Mutations in a nanobody against a Knr4/Smi1-like protein

The target was a Knr4/Smi1-like domain-containing protein from Gammaproteobacteria: MDIKLKVKELIAEGYVEGELQVDPLWYIIWEPEEIEQFNSEYQFSKYAPEFIGFGESGSNELLAVNDKGEVFTIPAIGMESQYAEKIASSIDELKQYMEKTI

The starting nanobody, numbered sequentially along its chain, was: QVQLVESGGGLVQAGGSLRLSCAVSGRSSVTNIIGWFRQAPGKEREFVAGIDWDDGSTYVADSAKGRFTISRDNAKNSVYLQMDSLKPEDTALYYCAALRFVYNVDGTLIPRPYYWGQGTQVTVSS

In silico complex, binder last:
Amino acid sequence: MDIKLKVKELIAEGYVEGELQVDPLWYIIWEPEEIEQFNSEYQFSKYAPEFIGFGESGSNELLAVNDKGEVFTIPAIGMESQYAEKIASSIDELKQYMEKTI
Amino acid sequence: QVQLVESGGGLVQAGGSLRLSCAVSGRSSVTNIIGWFRQAPGKEREFVAGIDWDDGSTYVADSAKGRFTISRDNAKNSVYLQMDSLKPEDTALYYCAALRFVYNVDGTLIPRPYYWGQGTQVTVSS
């Protein structure tokens, strides 16, 4: 999955930040140029190697996808793969829960 | 989304004062703090001060405490940085930013900017 392309498409469609109709209730999408940097800073390859982060949500949760394109929240602090919670089967489904950025 | 426009920069002698303004437009459901960062030549951007738009709580970096005061005017959608007792080391490009405090991976609370202005130059001569 080309997460940088998907994030670029989300932003172009008006999904930058807003309310999320599932827990944790809001989102912000990282810029495509920030994805590699933030994945390194949060140490996804060490603590949750099957996931790639692409955004943030409330309560110090990150938005991430697995290799199947399924969308999860995962804690930024104390990150482990077992703490990821699935919130959508794809980014296209996630959009149904995302309010467009005003 | 948030747009931020800085003004008020300029040249001032050491010991002098300047007041920076940041006009804020648009909305963010994520960023609750408007603040100032600065970047001196050859250095990284550093947090200077911030104010919570909703409750007015202020946050001031140690290097600016006692000299800089941050305030807001909700009627004008503006944030101000009053800079007193200026020193040559305060010379920098000053950026307004919309941010949230987040926990870093080590559990430290840090300012995380999401939106930036274009910057206004402050130059303090000796």

All structures and changes in binding described here were computed, not measured.

The predicted outcome of T31I, V105Q and R112H together was improved engagement of the target. In CDR1, I31 packed on target I28, whereas threonine had made no steady contact. In CDR3, V105 had rested on target Y42; glutamine instead lay against Y47 and hydrogen-bonded to the backbone of A76 and G78. H112 gave up arginine's salt bridge to target E56, but packed on F38 and Y42 and hydrogen-bonded to E41. The pose also shifted, so no single mutation could be credited. This variant became the reference, the design on which further mutations were made.

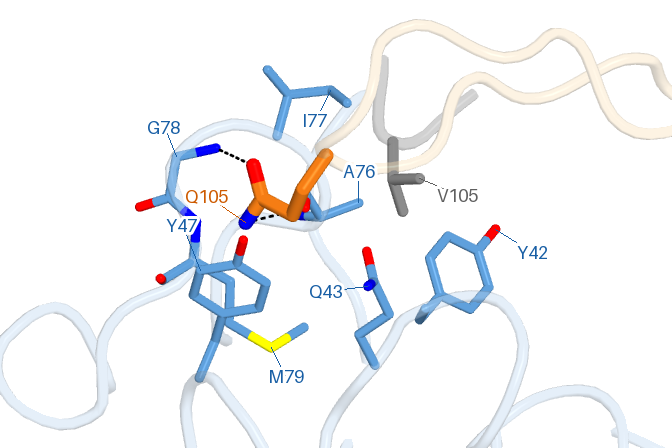
V105Q near target Y42, Y47, A76 and G78, with the old side chain gray, the new one orange and target residues blue. Each close-up shows one of several predicted models, with close polar atoms joined by dashes; some don't hold up in repeat predictions, and the text doesn't count them.

With V30I, R100Y and V102L, predicted affinity showed no real departure from the reference. Binder I30 touched target W26 and I28, as valine had. Y100 replaced a salt bridge to target E56 with packing, while L102 reached beyond target Y42 to E56 and N60. Gains and losses may have canceled, and the reference was retained.

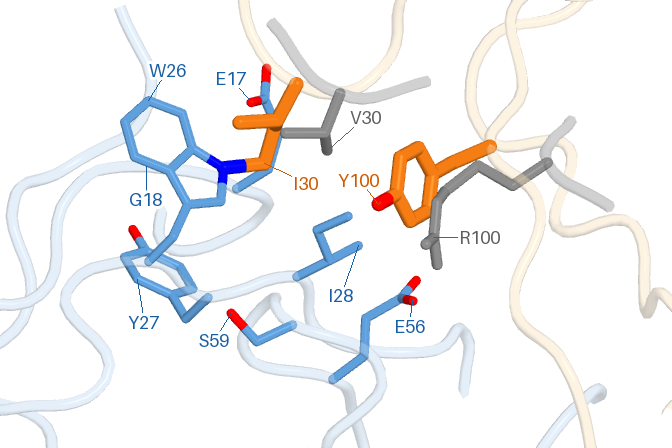
V30I and R100Y near target W26, I28 and E56.

S28H, S29P and D106A were together predicted to be far worse. In CDR1, S28 had hydrogen-bonded to target E17 and S29 had packed on W26, while D106 in CDR3 had only grazed target Q43. The variant could not be placed reliably on the target, leaving the cause unresolved.

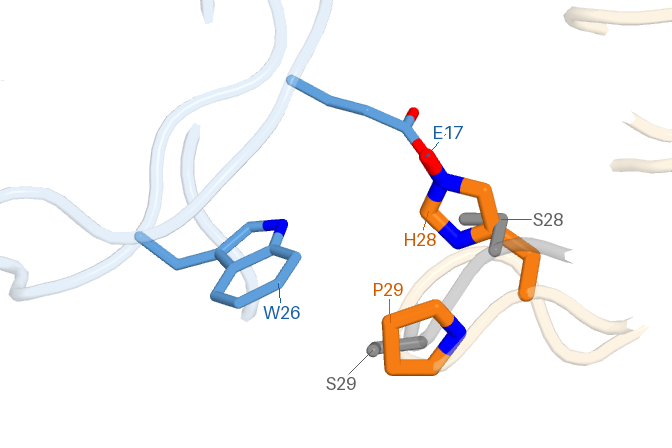
S28H and S29P near target E17 and W26.

V102M improved the modelled engagement of the target. Valine at this CDR3 position had reached only target Y42, whereas methionine also packed on E56, N60, E61 and L62. Its longer, flexible side chain probably filled space that the short, branched valine left empty. The mutation was carried into the reference.

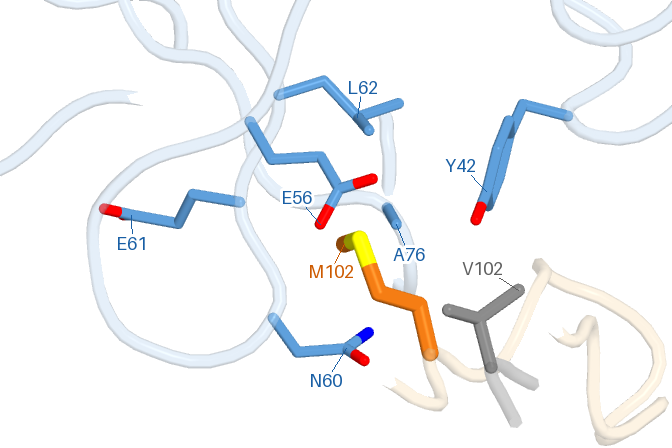
V102M among target Y42, E56, N60, E61 and L62.

For D106T, H112P and Y114F, predicted affinity fell far below the reference. Binder D106 had been marginal, but H112 now lay among target W30, F38, Y42 and E56, hydrogen-bonding to all but F38, and Y114 also hydrogen-bonded to E56. Neither proline nor phenylalanine could supply those side-chain bonds. No dependable pose emerged, however, and the three effects could not be separated.

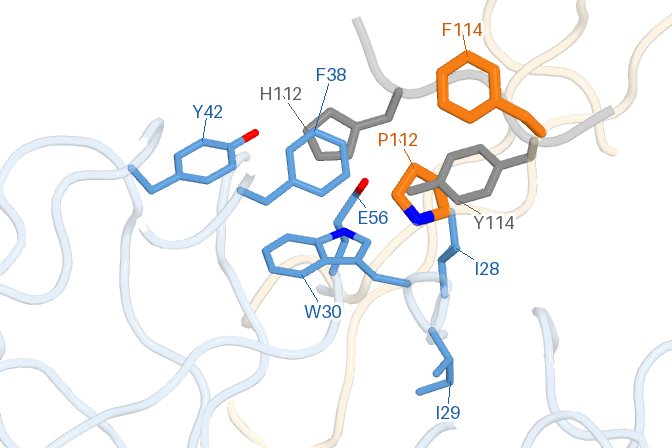
H112P and Y114F laid onto the earlier design's pose, near target W30, F38, Y42 and E56.

R100P was predicted to bind far worse. This CDR3 arginine had packed on target W26 and I28 and formed a salt bridge with E56. The variant had no convincing bound structure. Since tyrosine had been tolerated here alongside other mutations, proline's small size and backbone restriction may have mattered more than the lost charge.

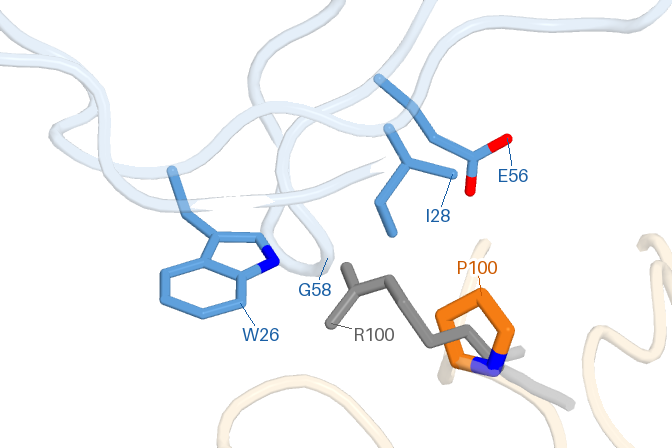
R100P near target W26, I28 and E56.

The predicted outcome of N104E was a large loss of engagement. The CDR3 asparagine had packed on target Y42 and hydrogen-bonded to the backbone of E41. Glutamate lacks the amide's hydrogen-bond donor and would bring negative charge close to E41, which may explain why no credible complex was obtained.

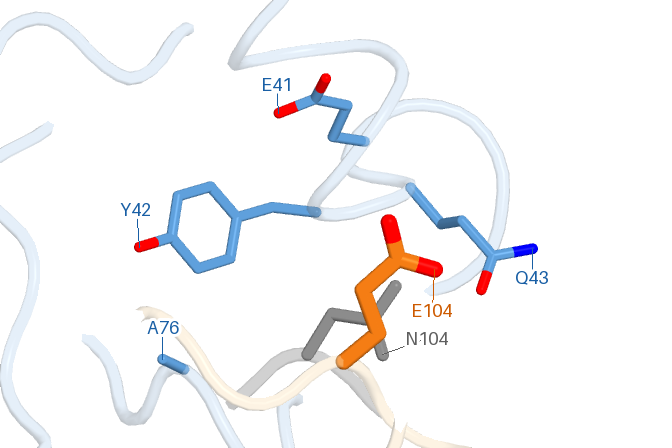
N104E near target E41 and Y42.

With H112R, modelled affinity declined steeply from the reference. Restoring the original arginine removed the compact ring that had fitted among target W30, F38, Y42 and E56, and left the pose uncertain. The site appeared to need more than a positive charge near an acid.

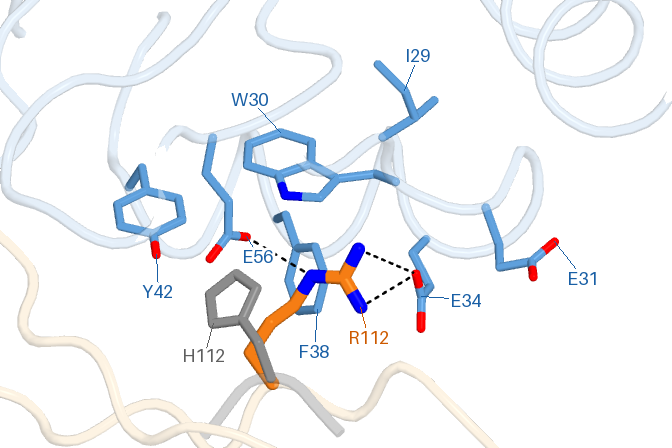
H112R near target W30, F38, Y42 and E56.

H112Y was predicted to be far worse, again without a reliable pose. Tyrosine kept an aromatic ring but was larger and placed its polar group farther out. Histidine's size and the position of its nitrogens probably both suited the hydrogen bonds to target W30, Y42 and E56.

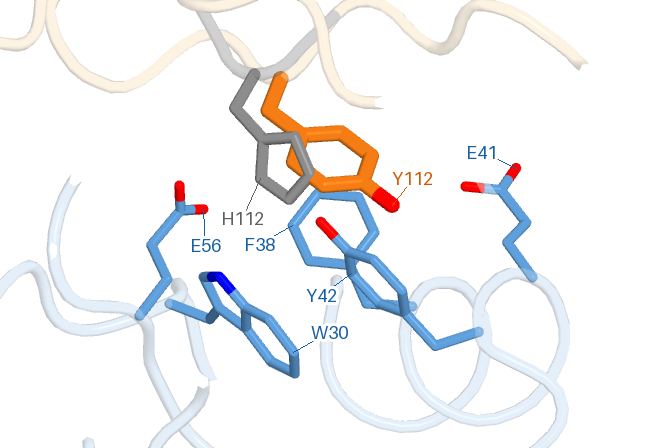
H112Y near target W30, F38, Y42 and E56.

Y114K brought a large improvement in predicted engagement. The CDR3 tyrosine had packed on target I28 and hydrogen-bonded to E56. Lysine found different partners, packing on target V16, hydrogen-bonding to the backbone of I29 and forming a salt bridge with E31. A flexible chain ending in a positive amine evidently suited this pairing of backbone and acid. Binder N104 also moved its hydrogen bond from the backbone of target E41 to the side chain. This variant became the reference.

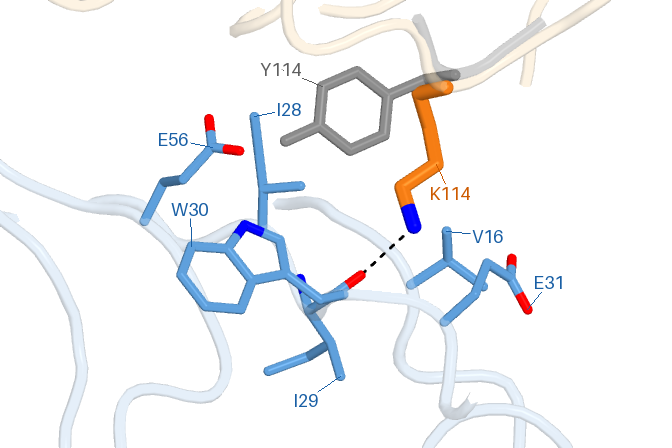
Y114K near target V16, I28, I29, E31 and E56.

For I110Y, predicted affinity declined from the reference. The CDR3 isoleucine had packed on target E41; tyrosine kept that contact, added F38 and hydrogen-bonded to Q37. Elsewhere, however, binder R100 lost its packing on target W26 and I28, and M102 left E61. Accommodating the larger ring may have disturbed the rest of the loop.

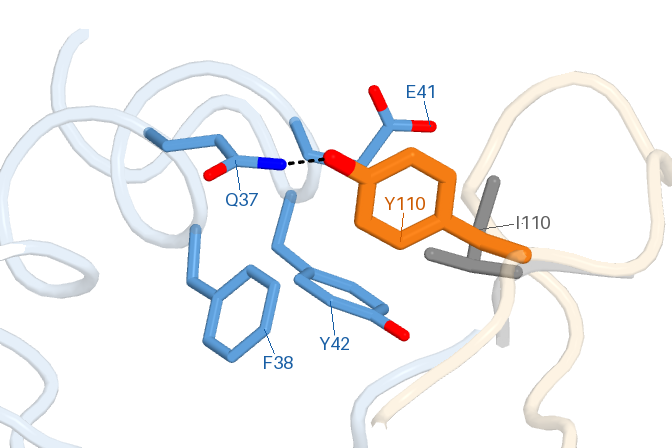
I110Y near target Q37, F38 and E41.

I31S, R100F and Y103G were together predicted to bind far worse. S31 lost isoleucine's packing on target E17 and I28. F100 touched target I28 and E56 but could not form the salt bridge. Y103 had packed on target N60 and I77 and made a backbone hydrogen bond to N60, whereas glycine only brushed the surface. Each mutation removed contacts, so the loss could not be assigned to one.

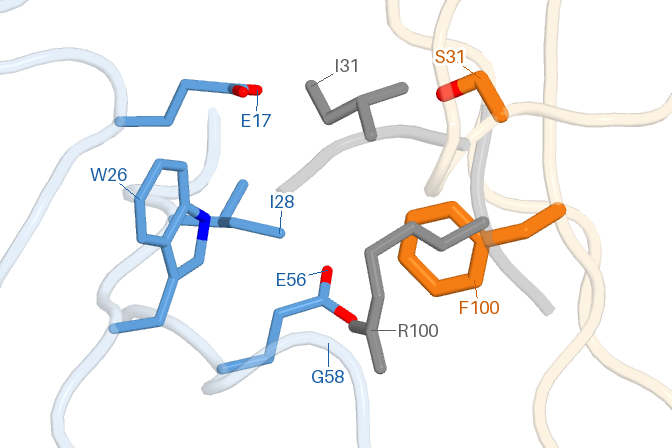
R100F and I31S near target E17, W26, I28 and E56.

The modelled outcome of S29P, Q105V and H112R was a loss of engagement. Binder P29 packed on target W26, where serine had by then been only skimming E17. V105 stayed on target Y47 but lost the hydrogen bond to the G78 backbone. R112 formed salt bridges with target E41 and E56 but no longer touched W30. The added charge pairs did not make the combination favorable.

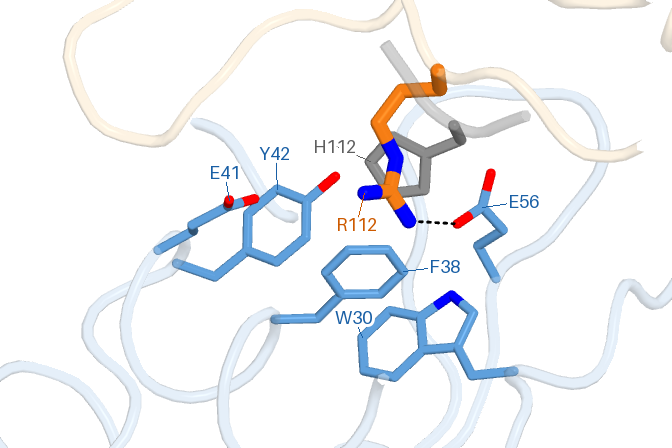
H112R, one of this variant's mutations, near target W30, F38, E41, Y42 and E56.

With H112R alone, now in the presence of K114, predicted affinity dropped far below the reference. Arginine again paired with target E41 and E56 and kept contact with F38 and Y42. Packing on W30 disappeared, as did the bond from binder N104 to target E41, suggesting that histidine's fit was worth more than the salt bridges. The contacts did not explain why this mutation fared worse alone than in the preceding combination.

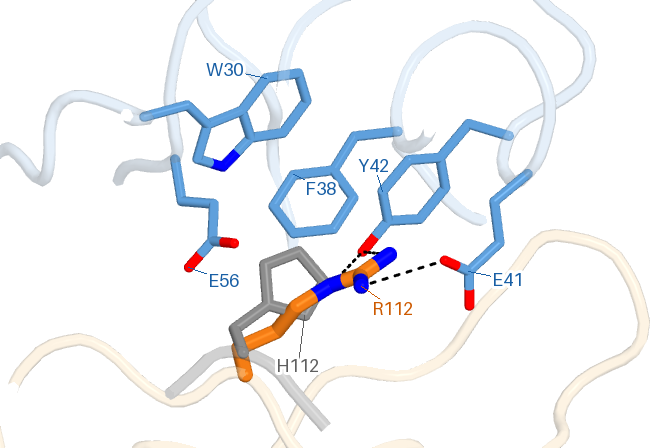
H112R alone, near target W30, F38, E41, Y42 and E56.

N104V was predicted to bind worse. Valine preserved the packing on target Y42 but could not hydrogen-bond to E41. Nothing else changed appreciably, which pointed to the value of asparagine's amide.

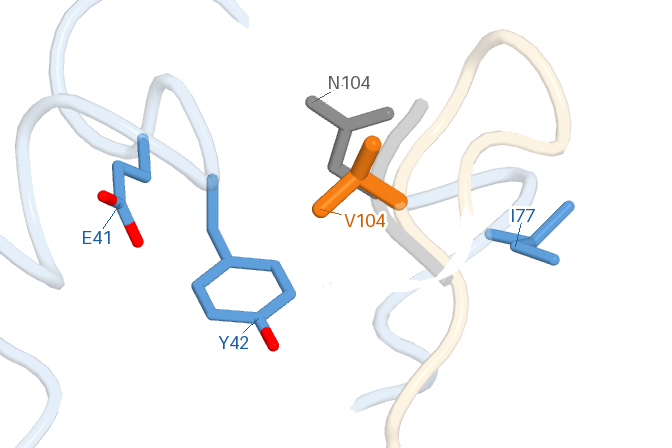
N104V near target E41 and Y42.

N104L lowered the predicted engagement of the target. Leucine, close to asparagine in shape, packed on target E41 and Y42 but offered no hydrogen bond. Binder M102 also lost contact with target E61 and L62, and I110 with E41. Extra nonpolar contact apparently did not replace the polar one.

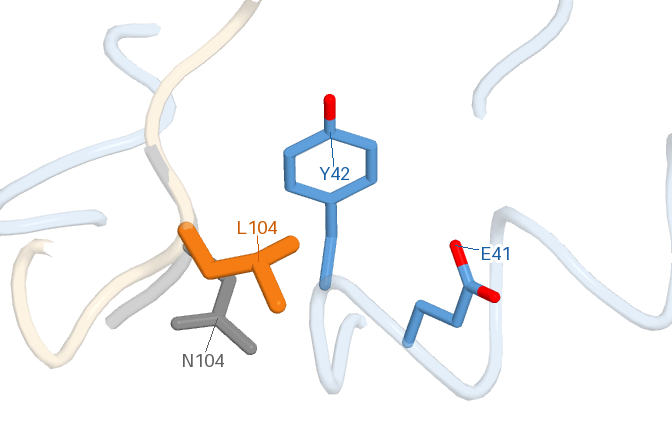
N104L near target E41 and Y42.

For S28E, N104L and P113G, computed affinity declined sharply from the reference. Binder E28 lost serine's hydrogen bond to target E17 and may have been repelled by that acid. L104 now only grazed target I77. Binder position 113 made little contact either way, although glycine could have loosened CDR3. The loss exceeded that of N104L alone, implicating one or both of the other mutations.

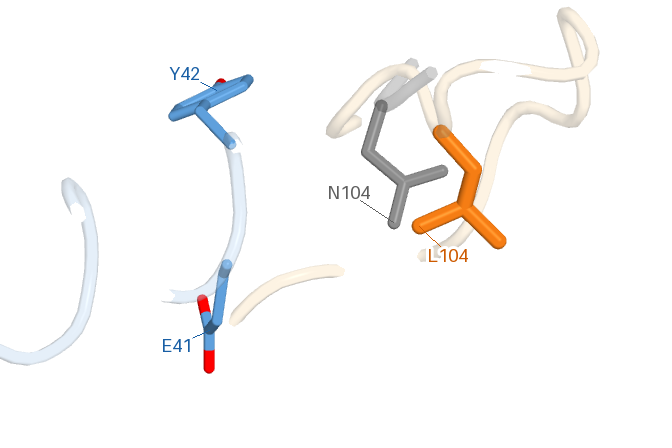
N104L, one of this variant's mutations, near target E41 and Y42.

M102H was predicted to be worse. Histidine hydrogen-bonded to target E56 and N60 and touched Y42, but did not reach E61 and L62 as methionine had. Binder N104 also reverted to bonding with the backbone of target E41. Extended packing seemed more useful here than added polarity.

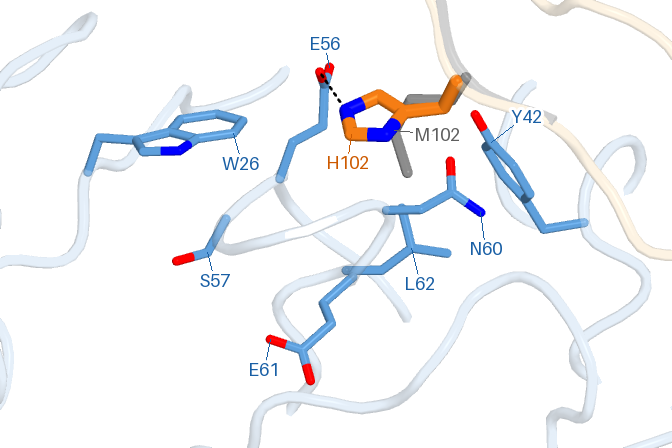
M102H among target Y42, E56, N60, E61 and L62.

The predicted outcome of I110K was a loss of engagement. Despite its opposite charge, lysine scarcely touched target E41, on which isoleucine had packed. Binder M102 also lost target E61 and L62, and Q105 lost its bond to the G78 backbone. A nearby acid was thus no guarantee of a salt bridge, and the reference was retained.

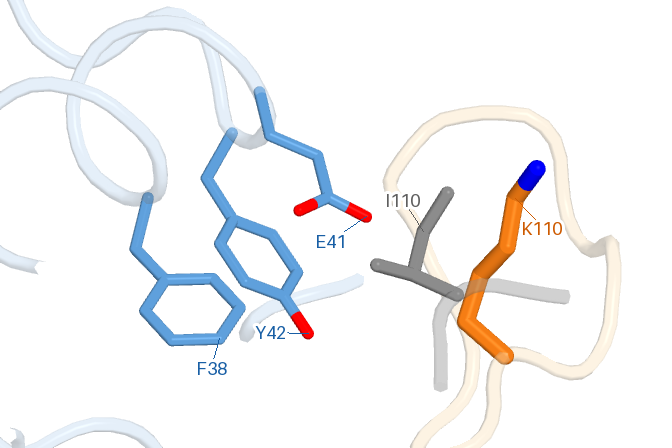
I110K near target F38, E41 and Y42.

The best design overall carried T31I, V102M, V105Q, R112H and Y114K, and was predicted to bind far better than the start, with a confidently modelled interface: QVQLVESGGGLVQAGGSLRLSCAVSGRSSVINIIGWFRQAPGKEREFVAGIDWDDGSTYVADSAKGRFTISRDNAKNSVYLQMDSLKPEDTALYYCAALRFMYNQDGTLIPHPKYWGQGTQVTVSS

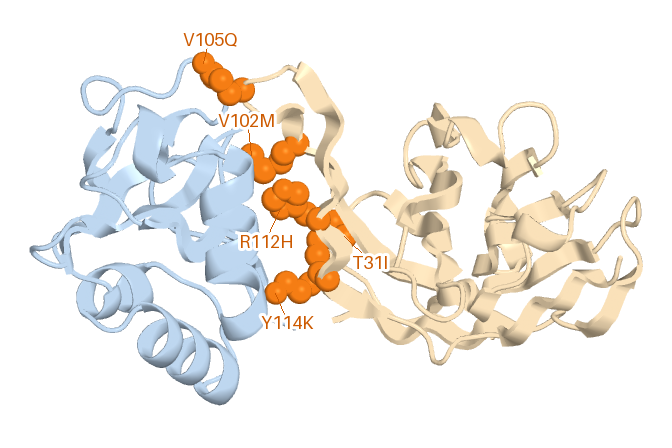
The final complex, with the target pale blue, the binder pale orange and side chains that differ from the start as orange spheres.

The predictions favored an interface carried mainly by CDR3. The clearest preferences were for a compact histidine at binder position 112, among target W30, F38, Y42 and E56; a lysine at 114, reaching target E31 and the I29 backbone; and a long, flexible methionine at 102, extending to target E61 and L62. Position 104 favored a neutral amide beside target E41, and 110 favored isoleucine over tyrosine or lysine.

Other binder residues had support mainly from combined mutations and modelled contacts: R100 paired with target E56, Y103 packed on N60 and I77, and Q105 bonded to the G78 backbone. In CDR1, a small hydroxyl at 28 bonded to target E17, while nonpolar residues at 30 and 31 covered target I28 and its neighbors. The predictions argued against proline at binder position 100, acidic or nonpolar residues at 104, and larger side chains at 112. On this acidic target, they rewarded positive charge only where the side chain also fitted, and did not favor new hydrogen bonds or salt bridges bought at the expense of existing packing.